# Minibinder recognition of a cytosolic protein from Bacillaceae

The target is a cytosolic protein from Bacillaceae, or possibly one domain of it.

Target sequence: MKTYYDVQKFFRRFGIITYIGNREAEIELSLIELQSLKQEGVISDEDYYQCLGVLSYEKEMAIEKRSGKQ

Starting minibinder: SVLEEVLRFVRERAAREDPSRRRSLERYGRRLERFVKFVRENGGSLSREVIEAVLEALGRKIAAGLPSEEDREELRRLIARLIEEVLRELS

Structure prediction before any mutation:
Amino acid sequence: MKTYYDVQKFFRRFGIITYIGNREAEIELSLIELQSLKQEGVISDEDYYQCLGVLSYEKEMAIEKRSGKQ
Amino acid sequence: SVLEEVLRFVRERAAREDPSRRRSLERYGRRLERFVKFVRENGGSLSREVIEAVLEALGRKIAAGLPSEEDREELRRLIARLIEEVLRELS
């Protein structure tokens, strides 16, 4: 699991759609859904940490882009 | 608080519903509560636009679990009030 697209694909397996039209908001919703999947015990720790890593990176990149080009 | 009003509304409606709708309402009610608490603890990390968009998205997921249009409209009003309260707290 390497990209934000991979995380979206992973979520679709659980019937989860995170589309909003705002990338930062979509990432925040994705983090919420990820925590819920972990809490429900339906994903492995490995999948949890891989998704978390991708989403954390994407969040940092989205914030940098909003602050102007970097 | 408006958050308590939203959670009470969702809990009351969930209690009337079949297991599938009840589970959805309870799930997204907890997610809404968790997000608001996160924002209150870490508000400087998210823009106002992002906070509003996430709260609106969570509101839509809760509304999808409500069978009555009257209840969906009431929820939308409550979510609008919640957004105002949360954003005001960040001022």

All structures and binding outcomes here are computed predictions, with no experimental measurement behind them.

## Round 1: positions 31 and 58

Changing binder arginine 31 to tyrosine and leucine 58 to valine is predicted to weaken binding greatly. In helix 2, Arg31 packs against target Ile32 and Ser36, hydrogen-bonds to Ser36 and forms salt bridges with Glu33 and Glu40. Leu58, in helix 3, grazes target Leu29 and Ile32. The variant cannot be placed reliably. Losing a positive charge beside acidic residues is a plausible cause, but the replacements are not separated. The starting design remains the current lead.

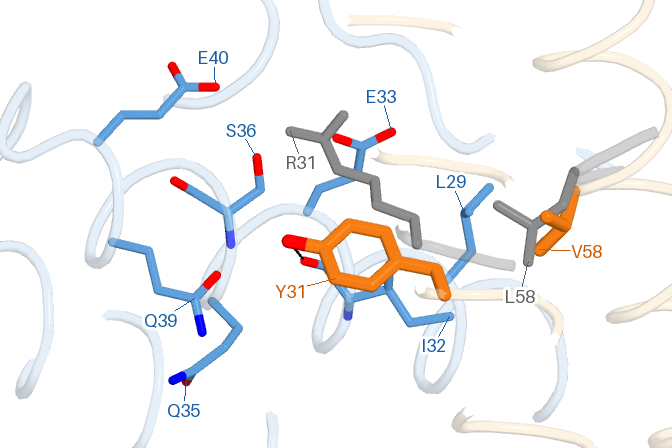
Arginine 31 to tyrosine and leucine 58 to valine near target Leu29, Ile32, Glu33 and Glu40, with old side chains gray, new ones orange and target residues blue. Dashes in these pictures mark polar contacts in a single prediction; the text follows the consensus of the predictions, so the two can differ.

## Round 2: position 34

Replacing binder arginine 34 with methionine is predicted to be beneficial. This helix 2 arginine hydrogen-bonds to target Gln39, whereas the uncharged methionine makes no persistent contact, so the contacts do not explain the gain. Met34 is carried forward.

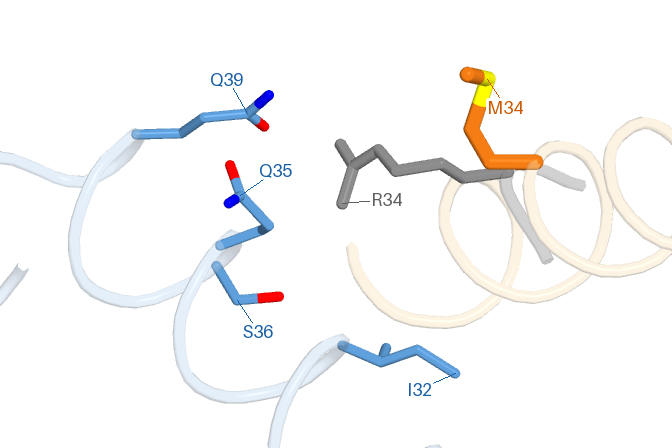
Arginine 34 to methionine, with target Ile32, Gln35, Ser36 and Gln39.

## Round 3: position 57

With binder alanine 57 changed to leucine, predicted binding is much weaker. From helix 3, alanine rests against target Ile20, and leucine also reaches Leu29. Elsewhere, binder Tyr28 loses its hold on target Glu33, while binder Arg31 trades a hydrogen bond to Gln39 for packing and a salt bridge with Glu33. The extra bulk may shift a close fit. Ala57 stays.

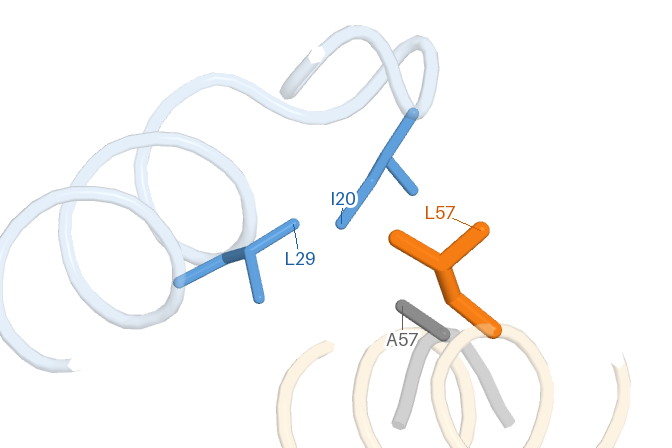
Alanine 57 to leucine, with target Ile20 and Leu29.

## Round 4: positions 50 and 57

A variant changing binder valine 50 to alanine and alanine 57 to isoleucine underperforms badly in silico. In the current lead, these helix 3 residues lie against target Glu24 and Ala25, and against Ile20, respectively. The variant has no dependable binding mode. A gap at 50 or crowding at 57 could be responsible, and neither replacement is kept.

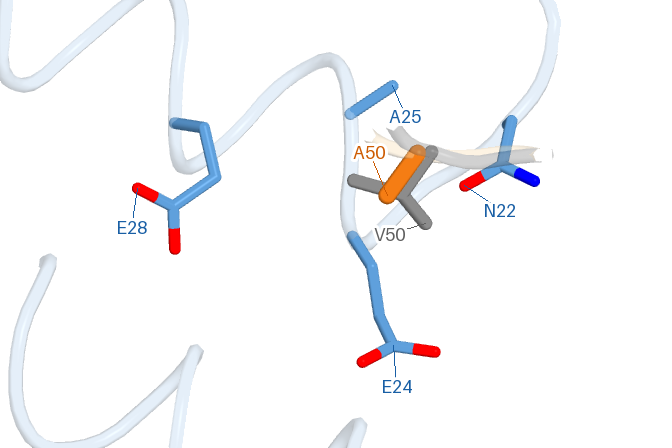
Valine 50 to alanine, overlaid on the earlier design's pose, with target Glu24, Ala25 and Glu28.

## Round 5: positions 35 and 58

Taking binder phenylalanine 35 to threonine and leucine 58 to methionine is expected to hurt considerably. In the current lead, Phe35 and Leu58 meet target Ile32 from helices 2 and 3. Threonine is smaller and more polar, and methionine more flexible, so either might loosen this nonpolar cluster. The variant's placement is uncertain, and it is dropped.

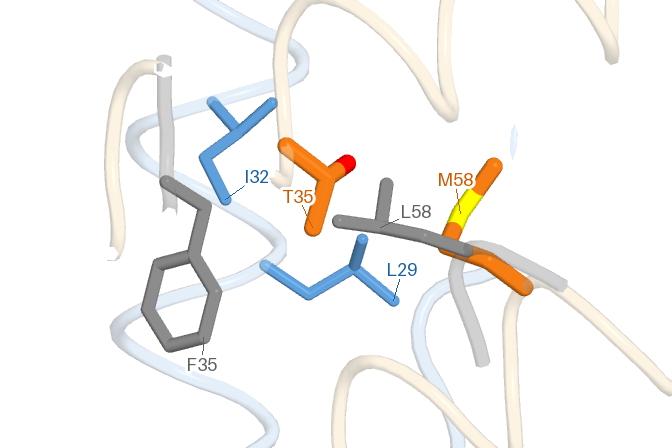
Leucine 58 to methionine and phenylalanine 35 to threonine, with target Leu29 and Ile32.

## Round 6: positions 31 and 50

Binder arginine 31 to tyrosine, together with valine 50 to phenylalanine, is predicted to be strongly deleterious. In the current lead, Arg31 lies against target Ile32 and hydrogen-bonds to Gln39, while Val50 sits against Glu24 and Ala25. Rigid rings may fit poorly at either site, though no reliable complex emerges to show which. The lead is unchanged.

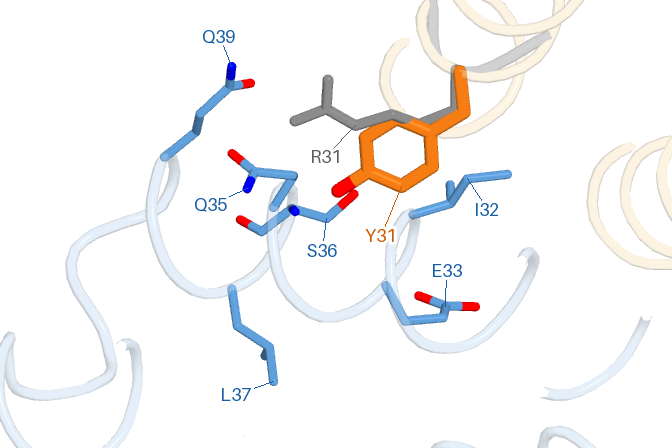
Arginine 31 to tyrosine, overlaid on the earlier design's pose, with target Ile32, Glu33, Ser36 and Gln39.

## Round 7: positions 47 and 53

Changing binder serine 47 to proline and alanine 53 to glutamine is predicted to strengthen binding greatly. Ser47, in the loop before helix 3, has no lasting contact, but proline packs against target Glu24 and Arg66 and may also stiffen the loop. In helix 3, Ala53 only brushes target Ile20 and Ala25. The longer glutamine lies against Ile20 and Asn22, and its amide hydrogen-bonds to Asn22. Both enlarge the interface, so either may contribute, and both enter the current lead.

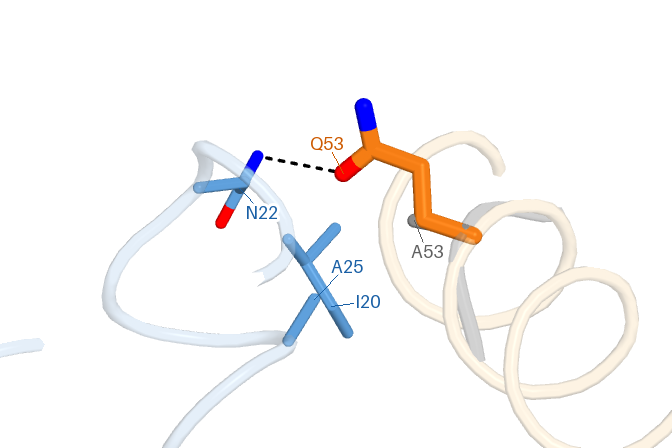
Alanine 53 to glutamine, with target Ile20, Asn22 and Ala25.

## Round 8: positions 35 and 54

Predicted binding is far weaker after binder phenylalanine 35 goes to tyrosine and valine 54 to tryptophan. Phe35 covers target Ile32, and Val54, in helix 3, faces the small Ala25. No credible arrangement is found for the variant. A hydroxyl on a nonpolar patch or a large ring in a tight space could account for this. Both are discarded.

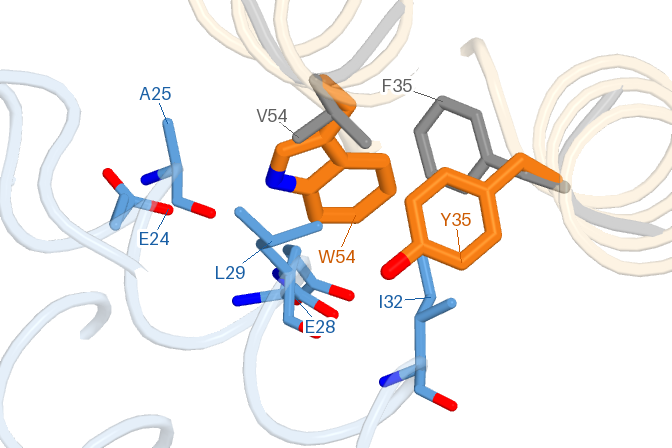
Valine 54 to tryptophan and phenylalanine 35 to tyrosine, overlaid on the earlier design's pose, with target Ala25, Leu29 and Ile32.

## Round 9: positions 27 and 54

Replacing binder arginine 27 with histidine and valine 54 with aspartate is predicted to be highly deleterious. Arg27, in helix 2, touches target Ser36 and forms a salt bridge with Glu40. Aspartate would put a negative charge where Val54 meets target Ala25, near acidic Glu28. That seems unfavorable, but the modelled complex is too uncertain to assign blame. The current lead stands.

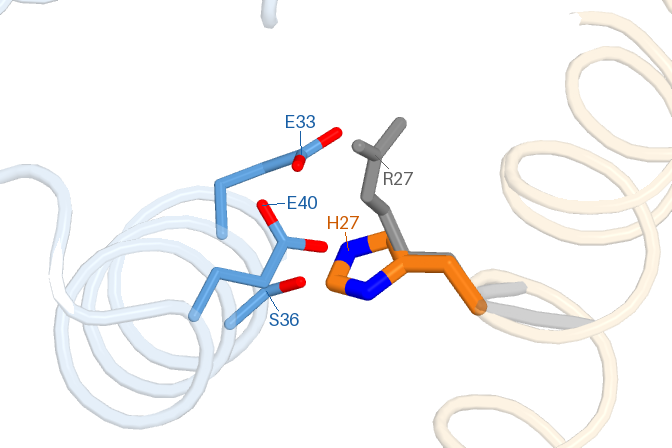
Arginine 27 to histidine, overlaid on the earlier design's pose, with target Glu33, Ser36 and Glu40.

## Round 10: position 71

Binder aspartate 71 to glutamate is predicted to be neutral. This helix 4 position keeps its charge and makes no sustained target contact with either side chain. Asp71 is retained.

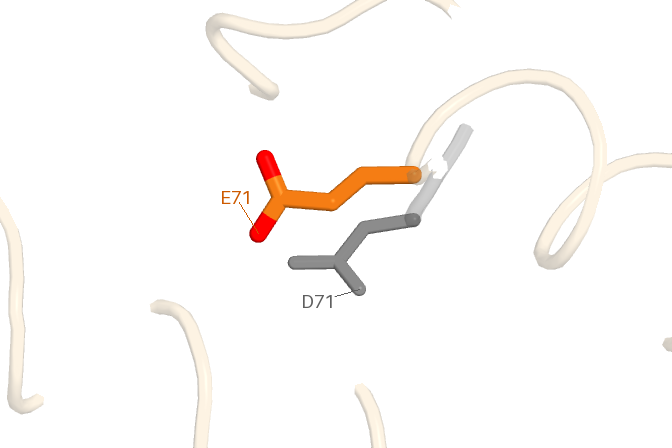
Aspartate 71 to glutamate, with no target residue near enough to draw.

## Round 11: positions 35 and 60

The combination of binder phenylalanine 35 to valine and arginine 60 to methionine underperforms markedly in silico. Valine still touches target Ile32, but offers less nonpolar surface. In helix 3, Met60 gives up arginine's glancing contact with target Ile20. Binder Arg31 gains packing against target Glu33, while binder Lys61 loses its salt bridge to it. Thinner packing or altered charge pairing may explain the loss, and the variant is set aside.

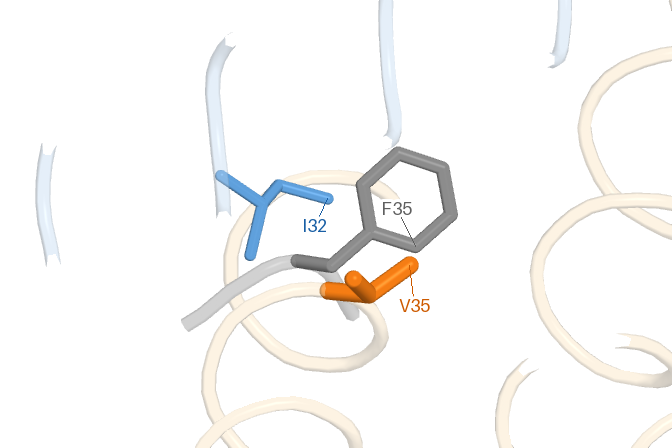
Phenylalanine 35 to valine, with target Ile32.

## Round 12: position 57

Changing binder alanine 57 to serine is predicted to weaken binding. Both touch target Ile20, but serine brings a hydroxyl to a hydrocarbon surface. Taken with the leucine result, this suggests a site that wants a side chain both small and nonpolar. Alanine is kept.

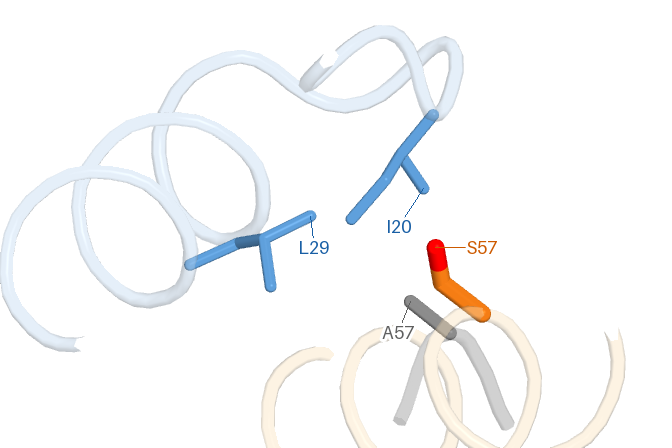
Alanine 57 to serine, with target Ile20 and Leu29.

## Round 13: positions 46 and 58

Binder leucine 46 to lysine, paired with leucine 58 to valine, is expected to hurt. Lysine preserves the loop's packing against target Glu28 and adds a salt bridge to it, but approaches the like-charged target Lys59. Valine only skims target Leu29 and Ile32, where Leu58 packs well. Binder Arg31, Val54 and Ala57 gain contacts with target Gln35, Glu28 and Leu29, respectively. Repulsion or the shorter reach at 58 may outweigh these additions. Both leucines stay.

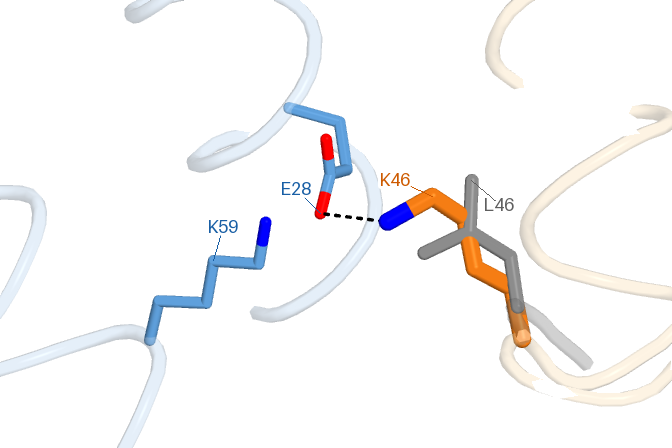
Leucine 46 to lysine, with target Glu28 and Lys59.

## Round 14: positions 53 and 54

With binder glutamine 53 changed to asparagine and valine 54 to isoleucine, predicted binding is much weaker. The shorter amide still meets target Ile20 but loses both packing and hydrogen bonding with Asn22. Isoleucine touches target Glu28 as well as Ala25. Lost reach at 53 or crowding at 54 would fit this outcome, and neither change is adopted.

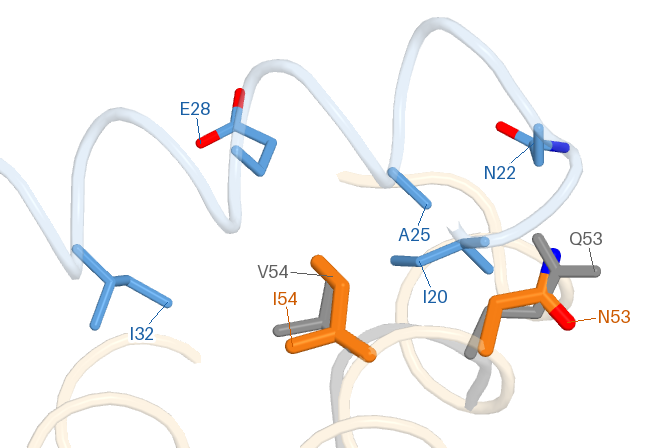
Glutamine 53 to asparagine and valine 54 to isoleucine, with target Ile20, Asn22, Ala25 and Glu28.

## Round 15: positions 50 and 58

Changing binder valine 50 to threonine and leucine 58 to methionine is predicted to weaken binding substantially. Threonine keeps valine's contacts with target Glu24 and Ala25, but has a hydroxyl in place of a methyl. Methionine keeps target Ile32 and loses Leu29. Either may degrade the nonpolar fit, so the current lead stays as it is.

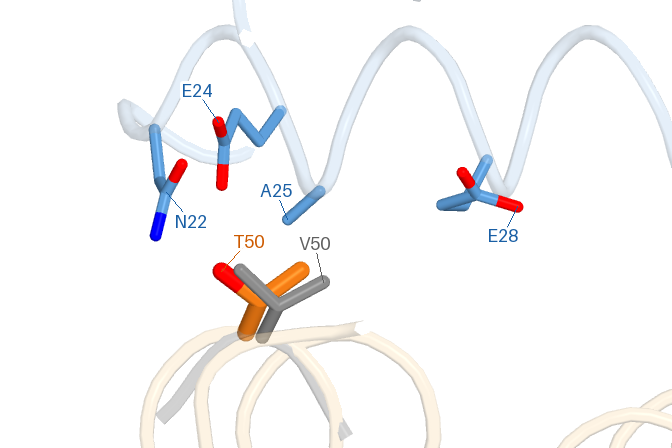
Valine 50 to threonine, with target Asn22, Glu24, Ala25 and Glu28.

## Round 16: position 49

The replacement of binder glutamate 49 with tyrosine underperforms in silico. In helix 3, Glu49 hydrogen-bonds to target Asn22, whereas tyrosine merely grazes Asn22, Glu24 and Arg66. Binder Gln53 also loses its hydrogen bond to Asn22, suggesting that the ring disrupts a shared polar network. Glu49 remains.

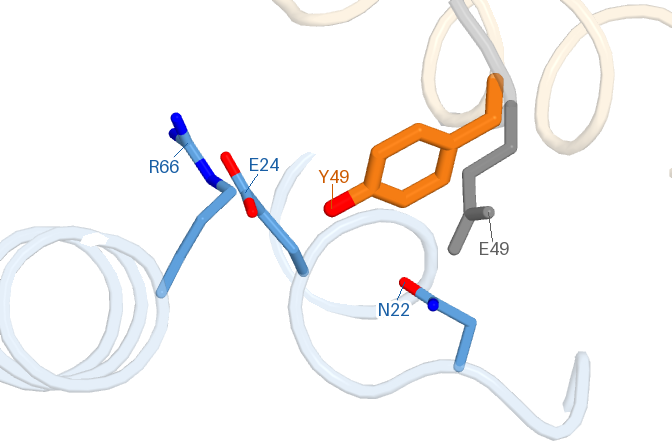
Glutamate 49 to tyrosine, with target Asn22, Glu24 and Arg66.

## Round 17: positions 27 and 38

Taking binder arginine 27 to alanine and phenylalanine 38 to lysine is expected to help. Ala27 gives up packing on target Ser36 and the salt bridge with Glu40, which it now just brushes. Further along helix 2, Phe38 has no stable contact, but lysine forms a salt bridge with target Glu28, despite nearby target Lys59. Binder Arg31 and Met34 gain packing against target Glu33 and Gln35, respectively, while binder Lys61 loses its bridge to Glu33. The new charge pair may contribute, though it is not tested alone. Both replacements join the current lead.

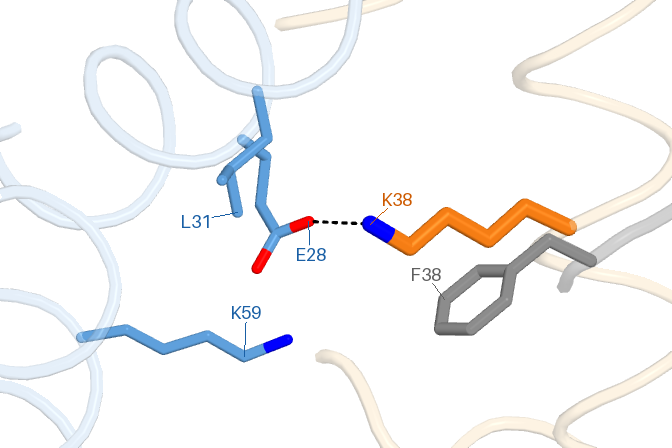
Phenylalanine 38 to lysine, with target Glu28, Leu31 and Lys59.

## Round 18: position 50

Binder valine 50 to tyrosine is predicted to be severely deleterious. Valine fits against target Glu24 and Ala25, whereas the tyrosine variant cannot be positioned with confidence. The ring is probably too large here. Variants containing alanine, threonine or phenylalanine also fare poorly, consistent with a need for valine's size and nonpolar character, although each carries a second change. Val50 stays.

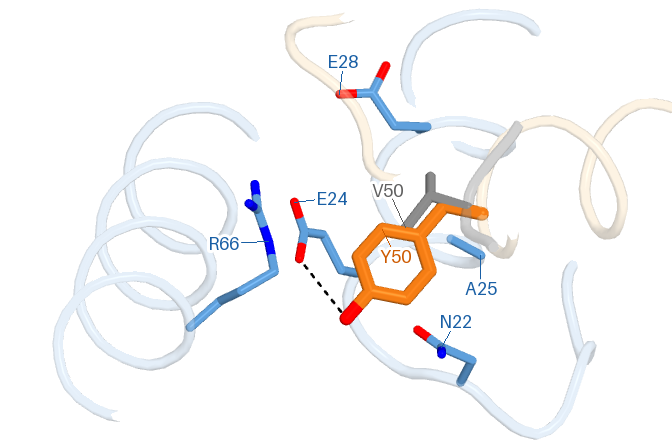
Valine 50 to tyrosine, overlaid on the earlier design's pose, with target Asn22, Glu24, Ala25 and Arg66.

## Round 19: positions 28 and 65

A variant changing binder tyrosine 28 to glutamine and glycine 65 to alanine outperforms the current lead in silico. In helix 2, Tyr28 packs against and hydrogen-bonds to target Glu33, while glutamine has no regular contact. Position 65, in helix 3, makes no lasting target contact before or after. The contacts leave the gain unexplained, although alanine generally stabilizes a helix better than glycine. Both replacements are kept.

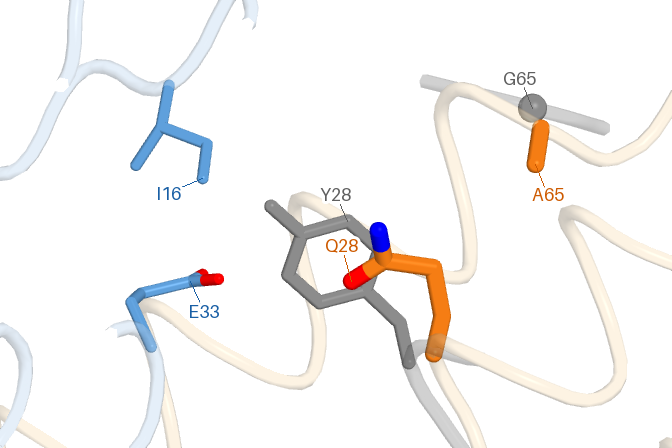
Tyrosine 28 to glutamine and glycine 65 to alanine, with target Ile16 and Glu33.

## What the target wants from a binder

The round 19 design is the best overall, with a confidently modelled interface and far stronger predicted binding than the start.

Final sequence: SVLEEVLRFVRERAAREDPSRRRSLEAQGRRLEMFVKKVRENGGSLPREVIEQVLEALGRKIAAALPSEEDREELRRLIARLIEEVLRELS

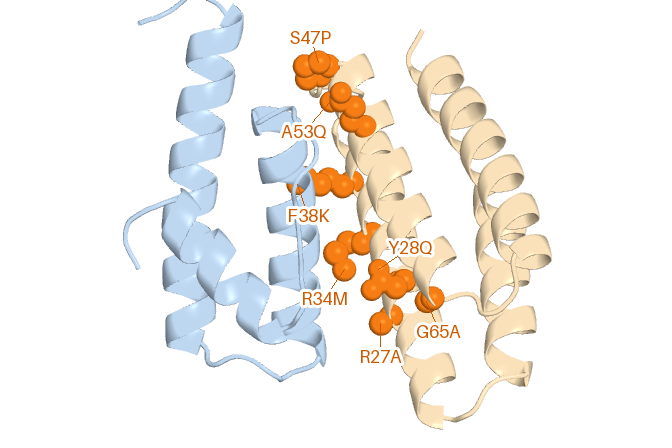
The final complex, with the target pale blue, the binder pale orange and side chains that differ from the start as orange spheres.

The predictions favor a closely fitted nonpolar center on binder helices 2 and 3. Val50 and Val54 meet target Ala25, Ala57 meets Ile20, Leu58 meets Leu29, and Phe35 and Met34 cover Ile32. The evidence for size limits is clearest at 50 and 57. At 35, 54 and 58 it comes only from paired replacements.

Around this center, the predictions favor long side chains with suitable polar ends. Binder Gln53 hydrogen-bonds to target Asn22, and glutamate is preferred over tyrosine at nearby binder position 49. Positive charges answer the target's acidic residues: binder Arg31 pairs with Glu33 and Glu40, Lys38 with Glu28, and Lys61 with Glu33 again in the final model, while also bonding to the Ile17 backbone. In the binder's loop, Leu46 packs against target Glu28, and Pro47 against Glu24 and Arg66.

The predictions argue against aromatic rings at binder position 50, added bulk or polarity at 57 and, less certainly, shortening 35, 53 or 58 or removing the charge at 31. An extra contact or salt bridge is not enough in itself, since several variants gain one and still have weaker predicted binding.